Substitutions in a minibinder against the Bacillota Mutator protein

Target, the Mutator protein from Bacillota: MKLKQAYTVIYIKDKTTNKFLFLYRNKKKNDINHGKYIGIGGKIEPGESKDECIMREVYEETNLTLNTFYYMGEVRYIDIGSSTYEKMYVYYSDDYTGEIKECSEGTLKFMSEKEFYASPHWAEDKIFLDYALKNIPFKSVDYYYLNGFNFKTILLNR

Starting minibinder: MAKKTVKGQTIYIDENNEIVIELEDGDIDKEEFLKAAHPVLKEFAKKKGIDTDKLIKEFAEAIEFSLENQ

Folding the sequences together gives this model.
Amino acid sequence: MKLKQAYTVIYIKDKTTNKFLFLYRNKKKNDINHGKYIGIGGKIEPGESKDECIMREVYEETNLTLNTFYYMGEVRYIDIGSSTYEKMYVYYSDDYTGEIKECSEGTLKFMSEKEFYASPHWAEDKIFLDYALKNIPFKSVDYYYLNGFNFKTILLNR
Amino acid sequence: MAKKTVKGQTIYIDENNEIVIELEDGDIDKEEFLKAAHPVLKEFAKKKGIDTDKLIKEFAEAIEFSLENQ
């Protein structure tokens, strides 16, 4: 299996409300995430560590500065037909400074877990979010795809 | 086709004609699971109009990859 791209994502909790910061992707129609709420993050750049990527993406997308953050685990998106995969490193934080500002990629919103699951989202994300939103580490979650078909295949390794 | 379960690992085709696999624990017998999965993969390949032998081979490679990185 060949790694095509690595990403980061973080779920940022406001301690006073117990709500998490999500990004509603609504700026580009050709965005695979268009019309869905996702966590904060993006592609890891050449020469950048995953920790550096999270700090950069959070500041760029939200104007927040993380004081502490915790690594939760990795999600792998395995394309069976091409023998390639993409990887996403998952993080949690509840300790930041600053005030959110408008994001060029979408609309930021603090949401309870109930609000999020009642909103447009990737249904399969619940598998790892049951751990990540509780600040509970996991090793990996693997999703399998074949030529645009979703296998709904989940290998949760704790 | 009925759900196939081997030592807590499960594979079946759901009501939407998608394959569902439930693998939670780390001690998976790859050969035994793939043997049990074969009739489910064969049925899925027929339903989707894809090459059965190719699907089985590629699925086995993906499972091996997943288990090597646990």

Every structure and outcome described here is a computed prediction, and none rests on a binding measurement.

1. What happens when the binder takes E22I in strand 3 and F65W in helix 2? The variant outperforms the starting design in silico and becomes the template, the design on which further substitutions are made. E22 only grazed target I154, whereas I22 rests against target L156. W65 covers the same target residues as F65 (M1, R76, I78 and Y85) with a larger ring system. Both may bury more nonpolar surface, but neither is tested alone, and the pose also shifts, forming salt bridges from binder E24 and D25 to target R158 and K139.

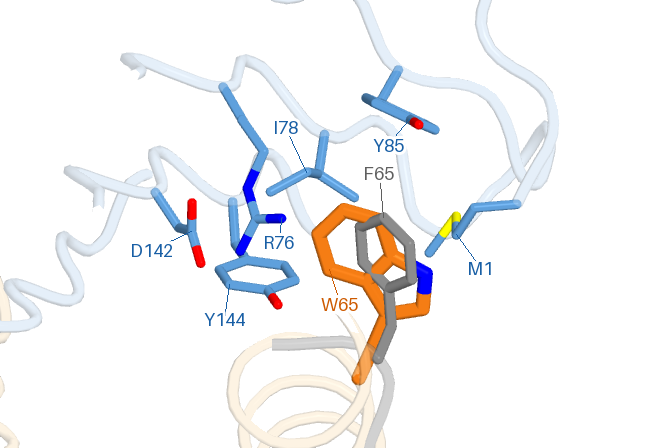
F65W beside target M1, R76, I78 and Y85, with the old side chain gray, the new one orange and target residues blue. Each close-up shows one of several predicted models, with close polar atoms joined by dashes; only those that persist from model to model count as bonds in the text.

2. How do E58Y and W65K, both in helix 2, fare together? They score far below the template. Y58 keeps the contact with target L146 and adds I80, but K65 retains only target M1, giving up R76, I78 and Y85. A flexible, positive side chain is probably a poor replacement for a broad ring beside an arginine, though Y58 may share the blame.

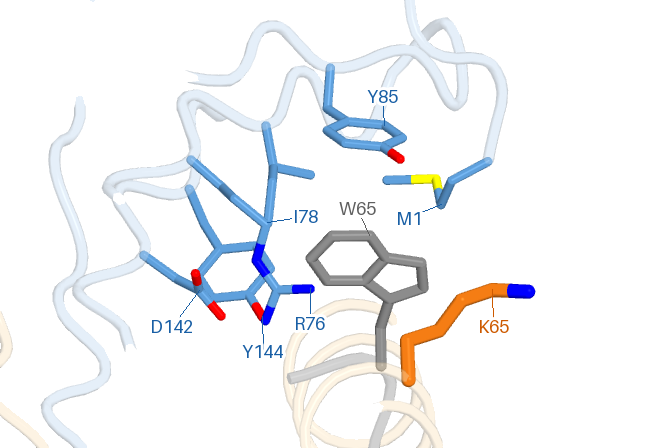
W65K with target M1, R76, I78 and Y85.

3. What does S66Q do in helix 2? It is predicted to impair binding severely. Glutamine preserves serine's side-chain hydrogen bonds to target D142 and Y144 and its contact with L155, but a backbone hydrogen bond to Y144 disappears. The longer side chain may fit less easily, although so small a change in contacts hardly explains the size of the drop.

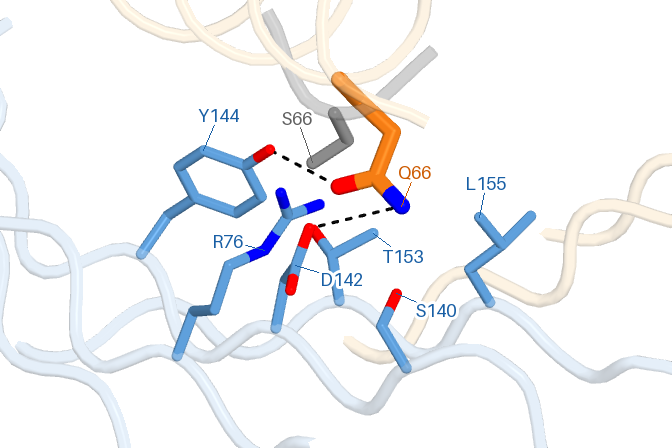
S66Q with target D142, Y144 and L155.

4. What is the effect of N69R, in the loop after helix 2? This variant underperforms in silico. The backbone hydrogen bond from N69 to target R76 is lost, and R69 bonds to target Y85 instead. That brings its positive charge close to R76, so repulsion may outweigh the new bond.

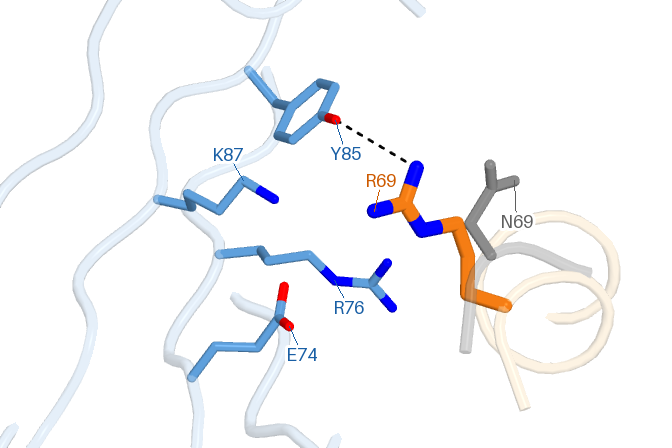
N69R with target E74, R76, Y85 and K87.

5. How does E58I combined with S66Q compare? The pair scores below the template. I58 meets target F151 where glutamate met L146. Q66 trades serine's hydrogen bonds to target D142 and Y144 for one to S140. Since S66Q was unfavorable alone, it is the likelier cause.

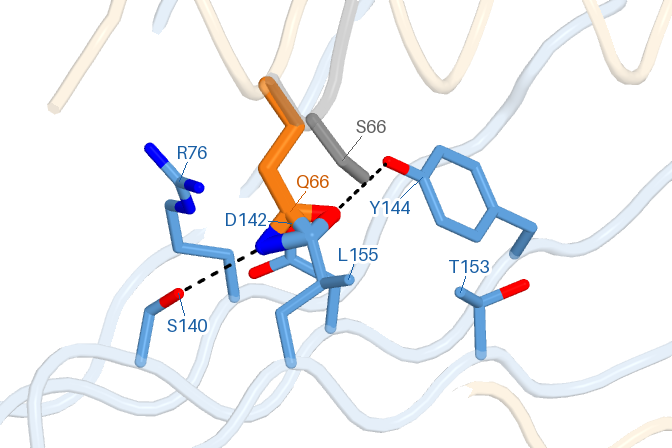
S66Q with target S140, D142, Y144 and L155.

6. What comes of L23M in strand 3 with D25E in the following loop? Together they are predicted to impair binding. M23, like leucine, touches target L155 and pairs its backbone with L156. E25 keeps the salt bridge to target K139, while its packing moves from K139 to N157. These similar contacts offer no clear explanation.

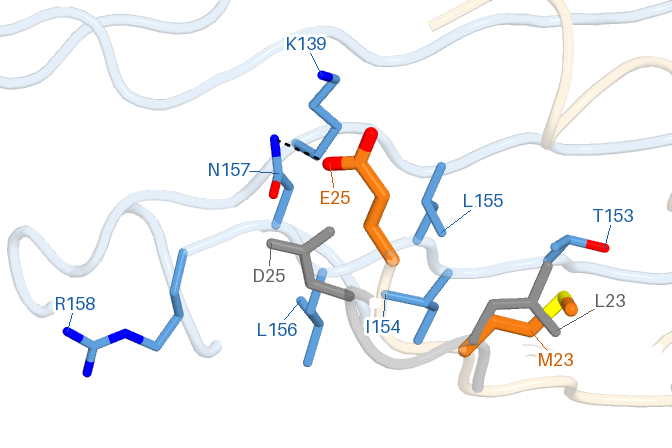
L23M and D25E with target K139, L155, L156 and N157.

7. What if D25N is paired with F59L in helix 2? The variant scores above the template and replaces it. N25 gives up the salt bridge to target K139 and makes little contact, while L59 reaches target T153 where F59 had no steady partner. Binder V20 and I63 also gain contacts with target I154 and L155, respectively. The smaller leucine may let the helix settle closer, though the two contributions cannot be separated.

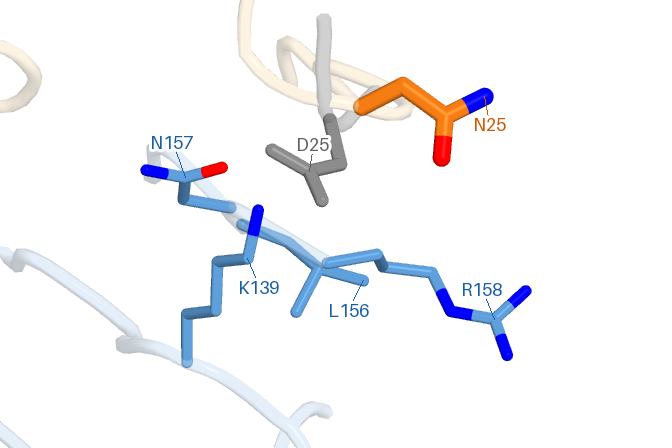
D25N with target K139, N157 and R158.

8. How does the new template respond to I22L and S66A? Predicted binding is greatly impaired. L22 still touches target L156 but loses R158. Alanine lacks the hydroxyl through which S66 bonded to target D142 and Y144, and the backbone bond to target R76 goes too. Losing this polar network is plausibly the larger cost, but neither substitution is isolated.

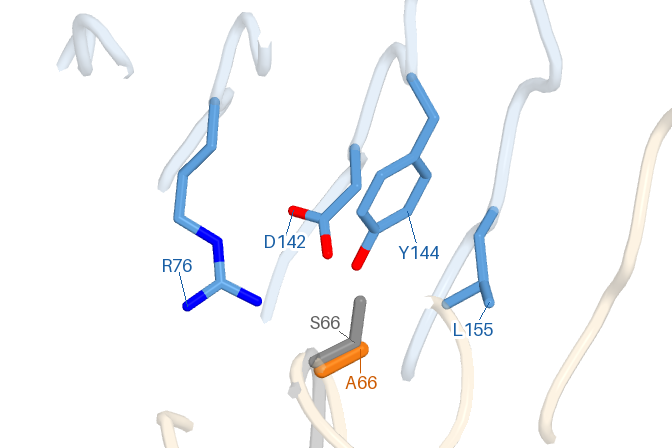
S66A with target R76, D142, Y144 and L155.

9. Where does I21L in strand 3, together with N69R, leave the design? It falls below the template in silico. I21 paired its backbone with target I154 and L156 and lay against L155; in the shifted pose, L21 pairs with K152 and I154 and lies against T153. R69 keeps the backbone bond to target R76 this time. Leucine's weaker preference for strands may matter, but N69R was already unfavorable alone.

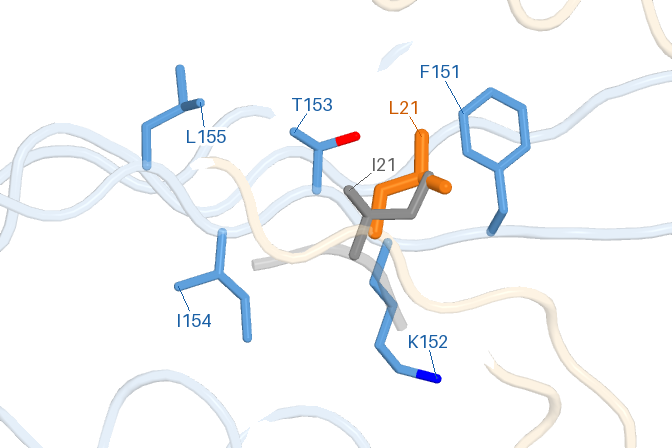
I21L with target K152, T153, I154 and L155.

10. What does Q70S do at the binder's C-terminus? It underperforms the template in silico. Q70 touched and hydrogen-bonded to target N157, while the shorter S70 bonds to target R76 and contacts K139. The pose shifts, and binder I19 loses its backbone pairing with target I154, so the cost may arise along the strand as well as at the terminus.

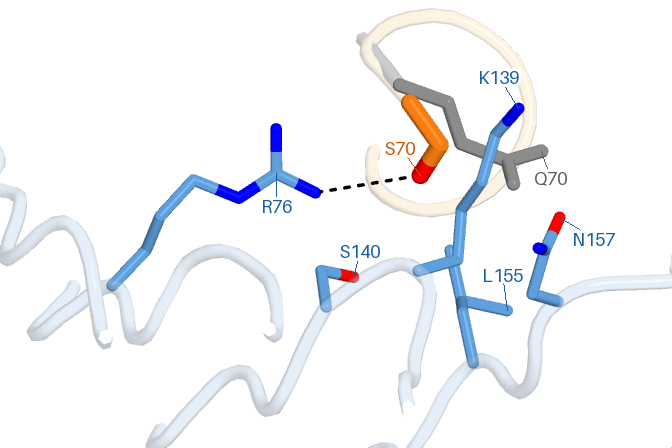
Q70S with target R76, K139 and N157.

11. How does S66Q fare on the template carrying N25 and L59? It scores below this template too. Q66 hydrogen-bonds to target S140, D142 and the backbone of L155, but the bonds to R76 and Y144 are gone. This suggests that new polar partners do not make up for the particular arrangement that serine allows.

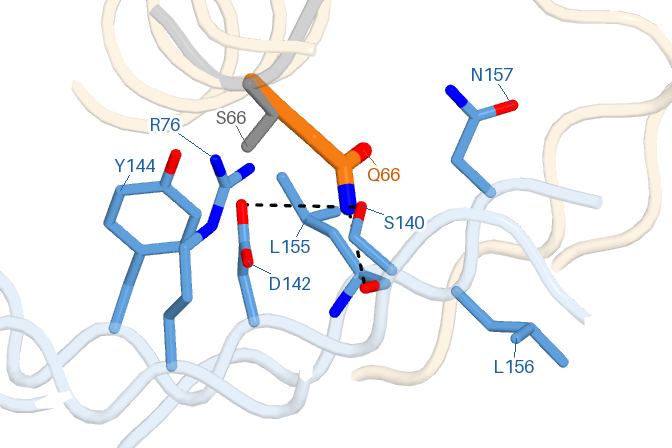
S66Q with target R76, S140, D142, Y144 and L155.

12. What follows from Y12W in strand 2 and I22W in strand 3? The two are predicted to impair binding. Y12 only brushed target I127, and W12 finds no lasting partner. W22 touches target L156 and R158 as isoleucine did, but binder E24 loses its contact and salt bridge with R158. The extra bulk may disturb that pair without reaching anything new.

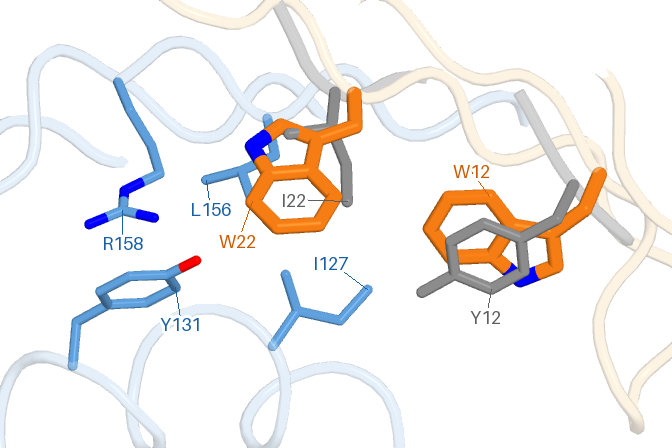
I22W and Y12W with target I127, Y131, L156 and R158.

13. What is the result of E18G in strand 3? The variant scores below the template. E18 lay against target K152 and formed a salt bridge with it, whereas glycine only skims target N150 and F151, and the pose shifts. The missing charge pair and a more flexible strand could both contribute.

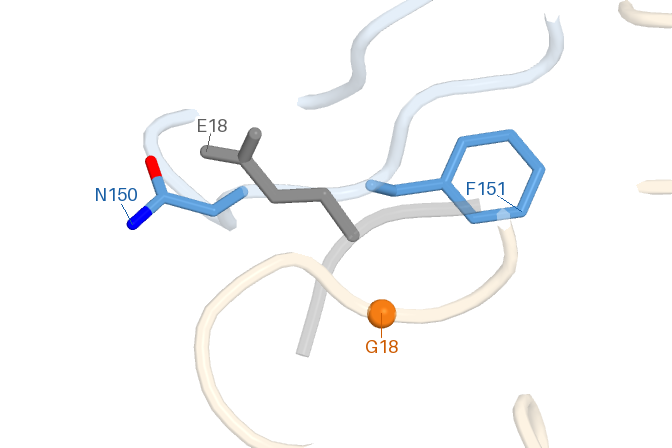
E18G with target N150 and F151, the old binder laid onto the new pose.

14. How do I19S in strand 3 and N69A perform? They underperform in silico, with a shifted pose. I19 contacted target F151 and T153 and paired its backbone with K152 and I154, while S19 hardly engages that strand. A69 loses the backbone bond to target R76. Either loss could matter; at position 19, a branched nonpolar side chain probably helps hold the strands together.

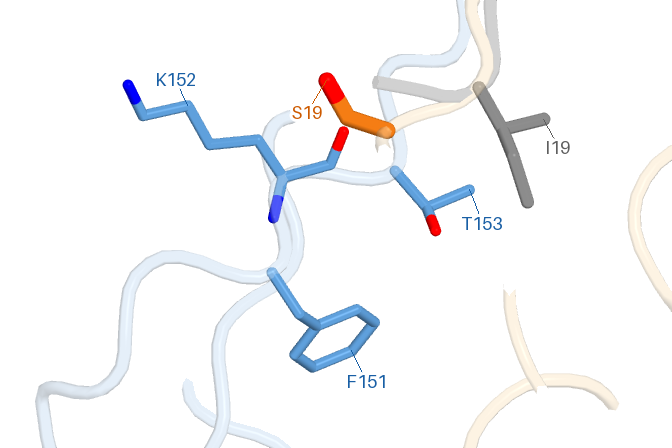
I19S with target F151, K152 and T153.

15. What does E58I do by itself? It is predicted to improve binding and joins the template. E58 made only glancing contact with target L146 and F149, while I58 sits against target F151. A nonpolar side chain likely suits this hydrophobic patch better than a carboxylate. The pose also shifts: binder D14 gains a salt bridge and I21 a backbone bond with target K152, as binder I19 releases target I154. In variant 5, S66Q may have masked the benefit, though the template was different.

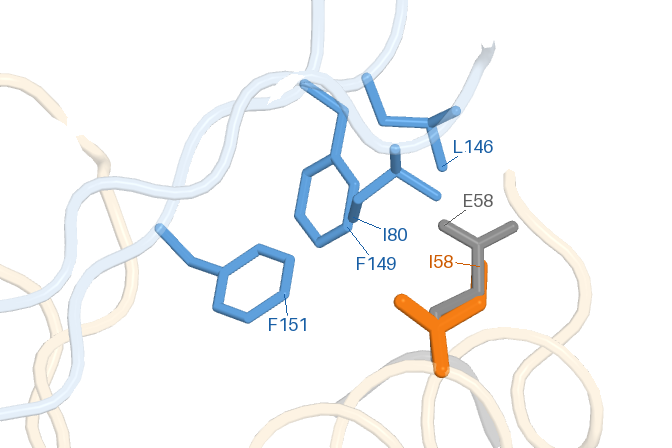
E58I with target I80, L146, F149 and F151.

16. What happens when L23M is joined by F44V in helix 1? The variant outperforms the template in silico, and both substitutions are kept. M23 preserves leucine's backbone bonds to target I154 and L156 and its contact with L155. The smaller V44 largely withdraws from target F149, which binder K48 now contacts. The contacts do not clearly explain the gain, and since L23M also appeared in the lower-scoring variant 6, methionine cannot be assumed to help alone.

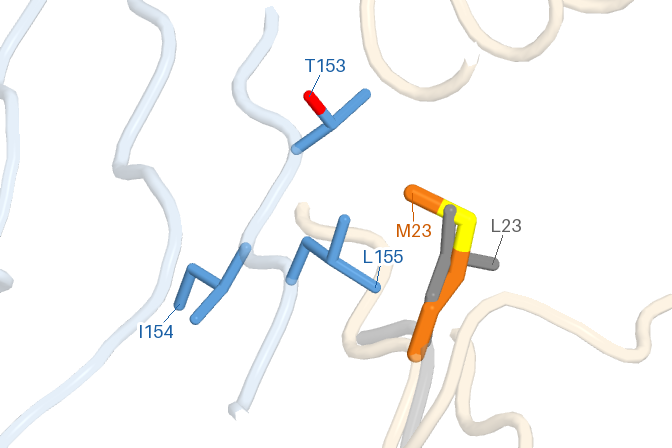
L23M with target T153, I154 and L155.

17. How does E24V, just after strand 3, affect the design? It scores far below the template. E24 rested against target R158 and paired with its backbone, whereas V24 touches target Y131 and V141 in a different pose altogether. A nonpolar residue here may favor a competing placement over the one that secures the end of the strand.

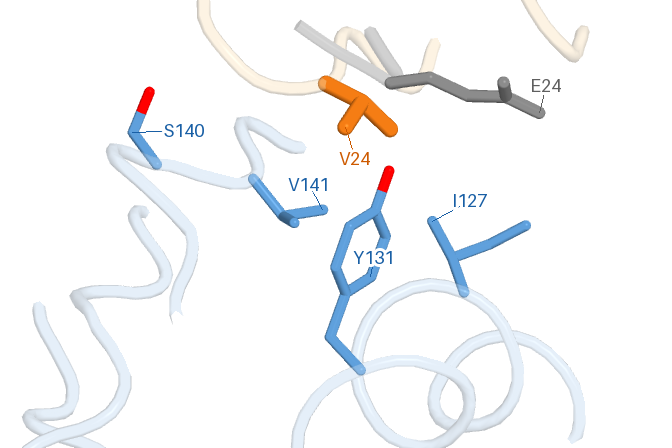
E24V with target Y131 and V141, the old binder laid onto the new pose.

18. What comes of A62L in helix 2? It is predicted to impair binding greatly. L62 keeps the contact and backbone bond with target Y144 but exchanges target F151 for I80. Binder I22 and M23 also lose interactions with target I154. Alanine probably permits a close approach of the helix that leucine obstructs, straining the neighboring strand pairing.

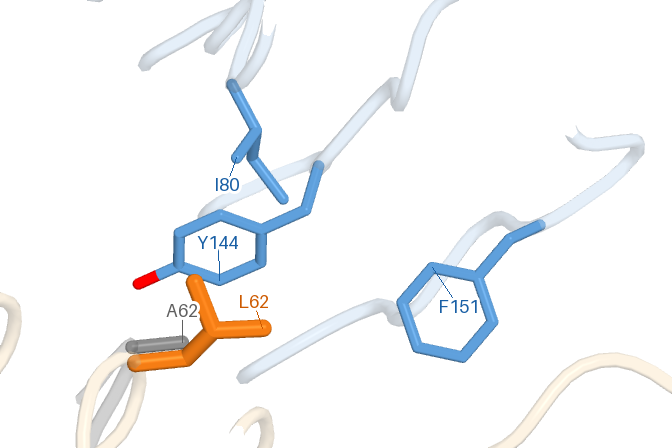
A62L with target I80, Y144 and F151.

19. How do N25D and I58Y fare together? They underperform by a wide margin in silico. Position 25 has little target contact either way, while Y58 keeps target L146 but loses F151. That loss is the likelier cause, and both variants with Y58 score far below their templates, though neither tests it alone.

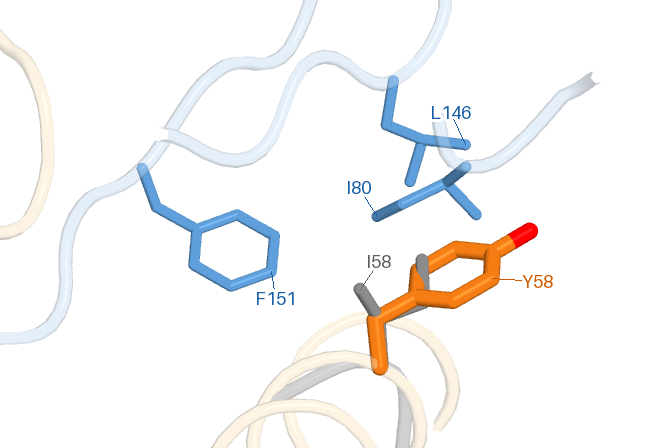
I58Y with target I80, L146 and F151.

The best design overall is variant 16, which carries E22I, L23M, D25N, F44V, E58I, F59L and F65W. It scores far above the starting design, and its interface is predicted with confidence.

Its sequence: MAKKTVKGQTIYIDENNEIVIIMENGDIDKEEFLKAAHPVLKEVAKKKGIDTDKLIKILAEAIEWSLENQ

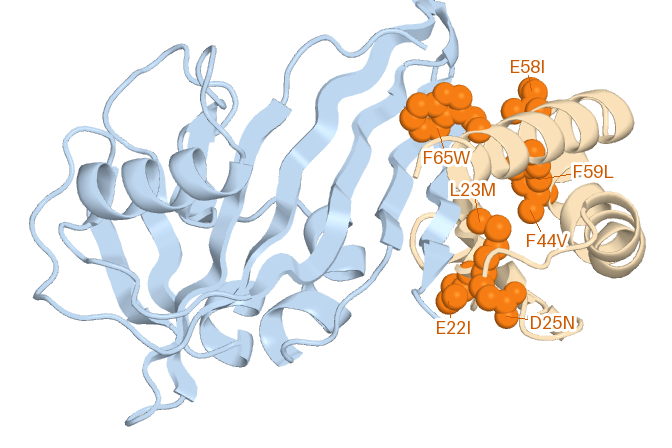
The final complex, with the target pale blue, the binder pale orange and the side chains that differ from the start as orange spheres.

What does this target want from a binder? The predictions favor a strand that pairs its backbone with target K152, I154 and L156, here through binder I19, I21 and M23. Moderately sized nonpolar side chains suit this strand, including I22 against target I154 and L156. Acidic residues flank it, with binder D14 and E18 forming salt bridges to target K152 and binder E24 holding target R158.

Alongside the strand, the predictions favor a helix that presents aliphatic I58 and L59 to target F151 and a broad aromatic, W65, to target M1, R76, I78 and Y85. Near target Y144 the helix does best with small residues: alanine at 62, and serine at 66, whose hydroxyl bonds to target D142 and Y144. Binder N69 and Q70 add polar contacts at the end.

Single substitutions argue against leucine at binder position 62, glutamine at 66, valine at 24, glycine at 18, arginine at 69 and serine at 70. Paired substitutions suggest, less firmly, avoiding lysine at 65, tyrosine at 58, alanine at 66, serine at 19 and tryptophan at 22.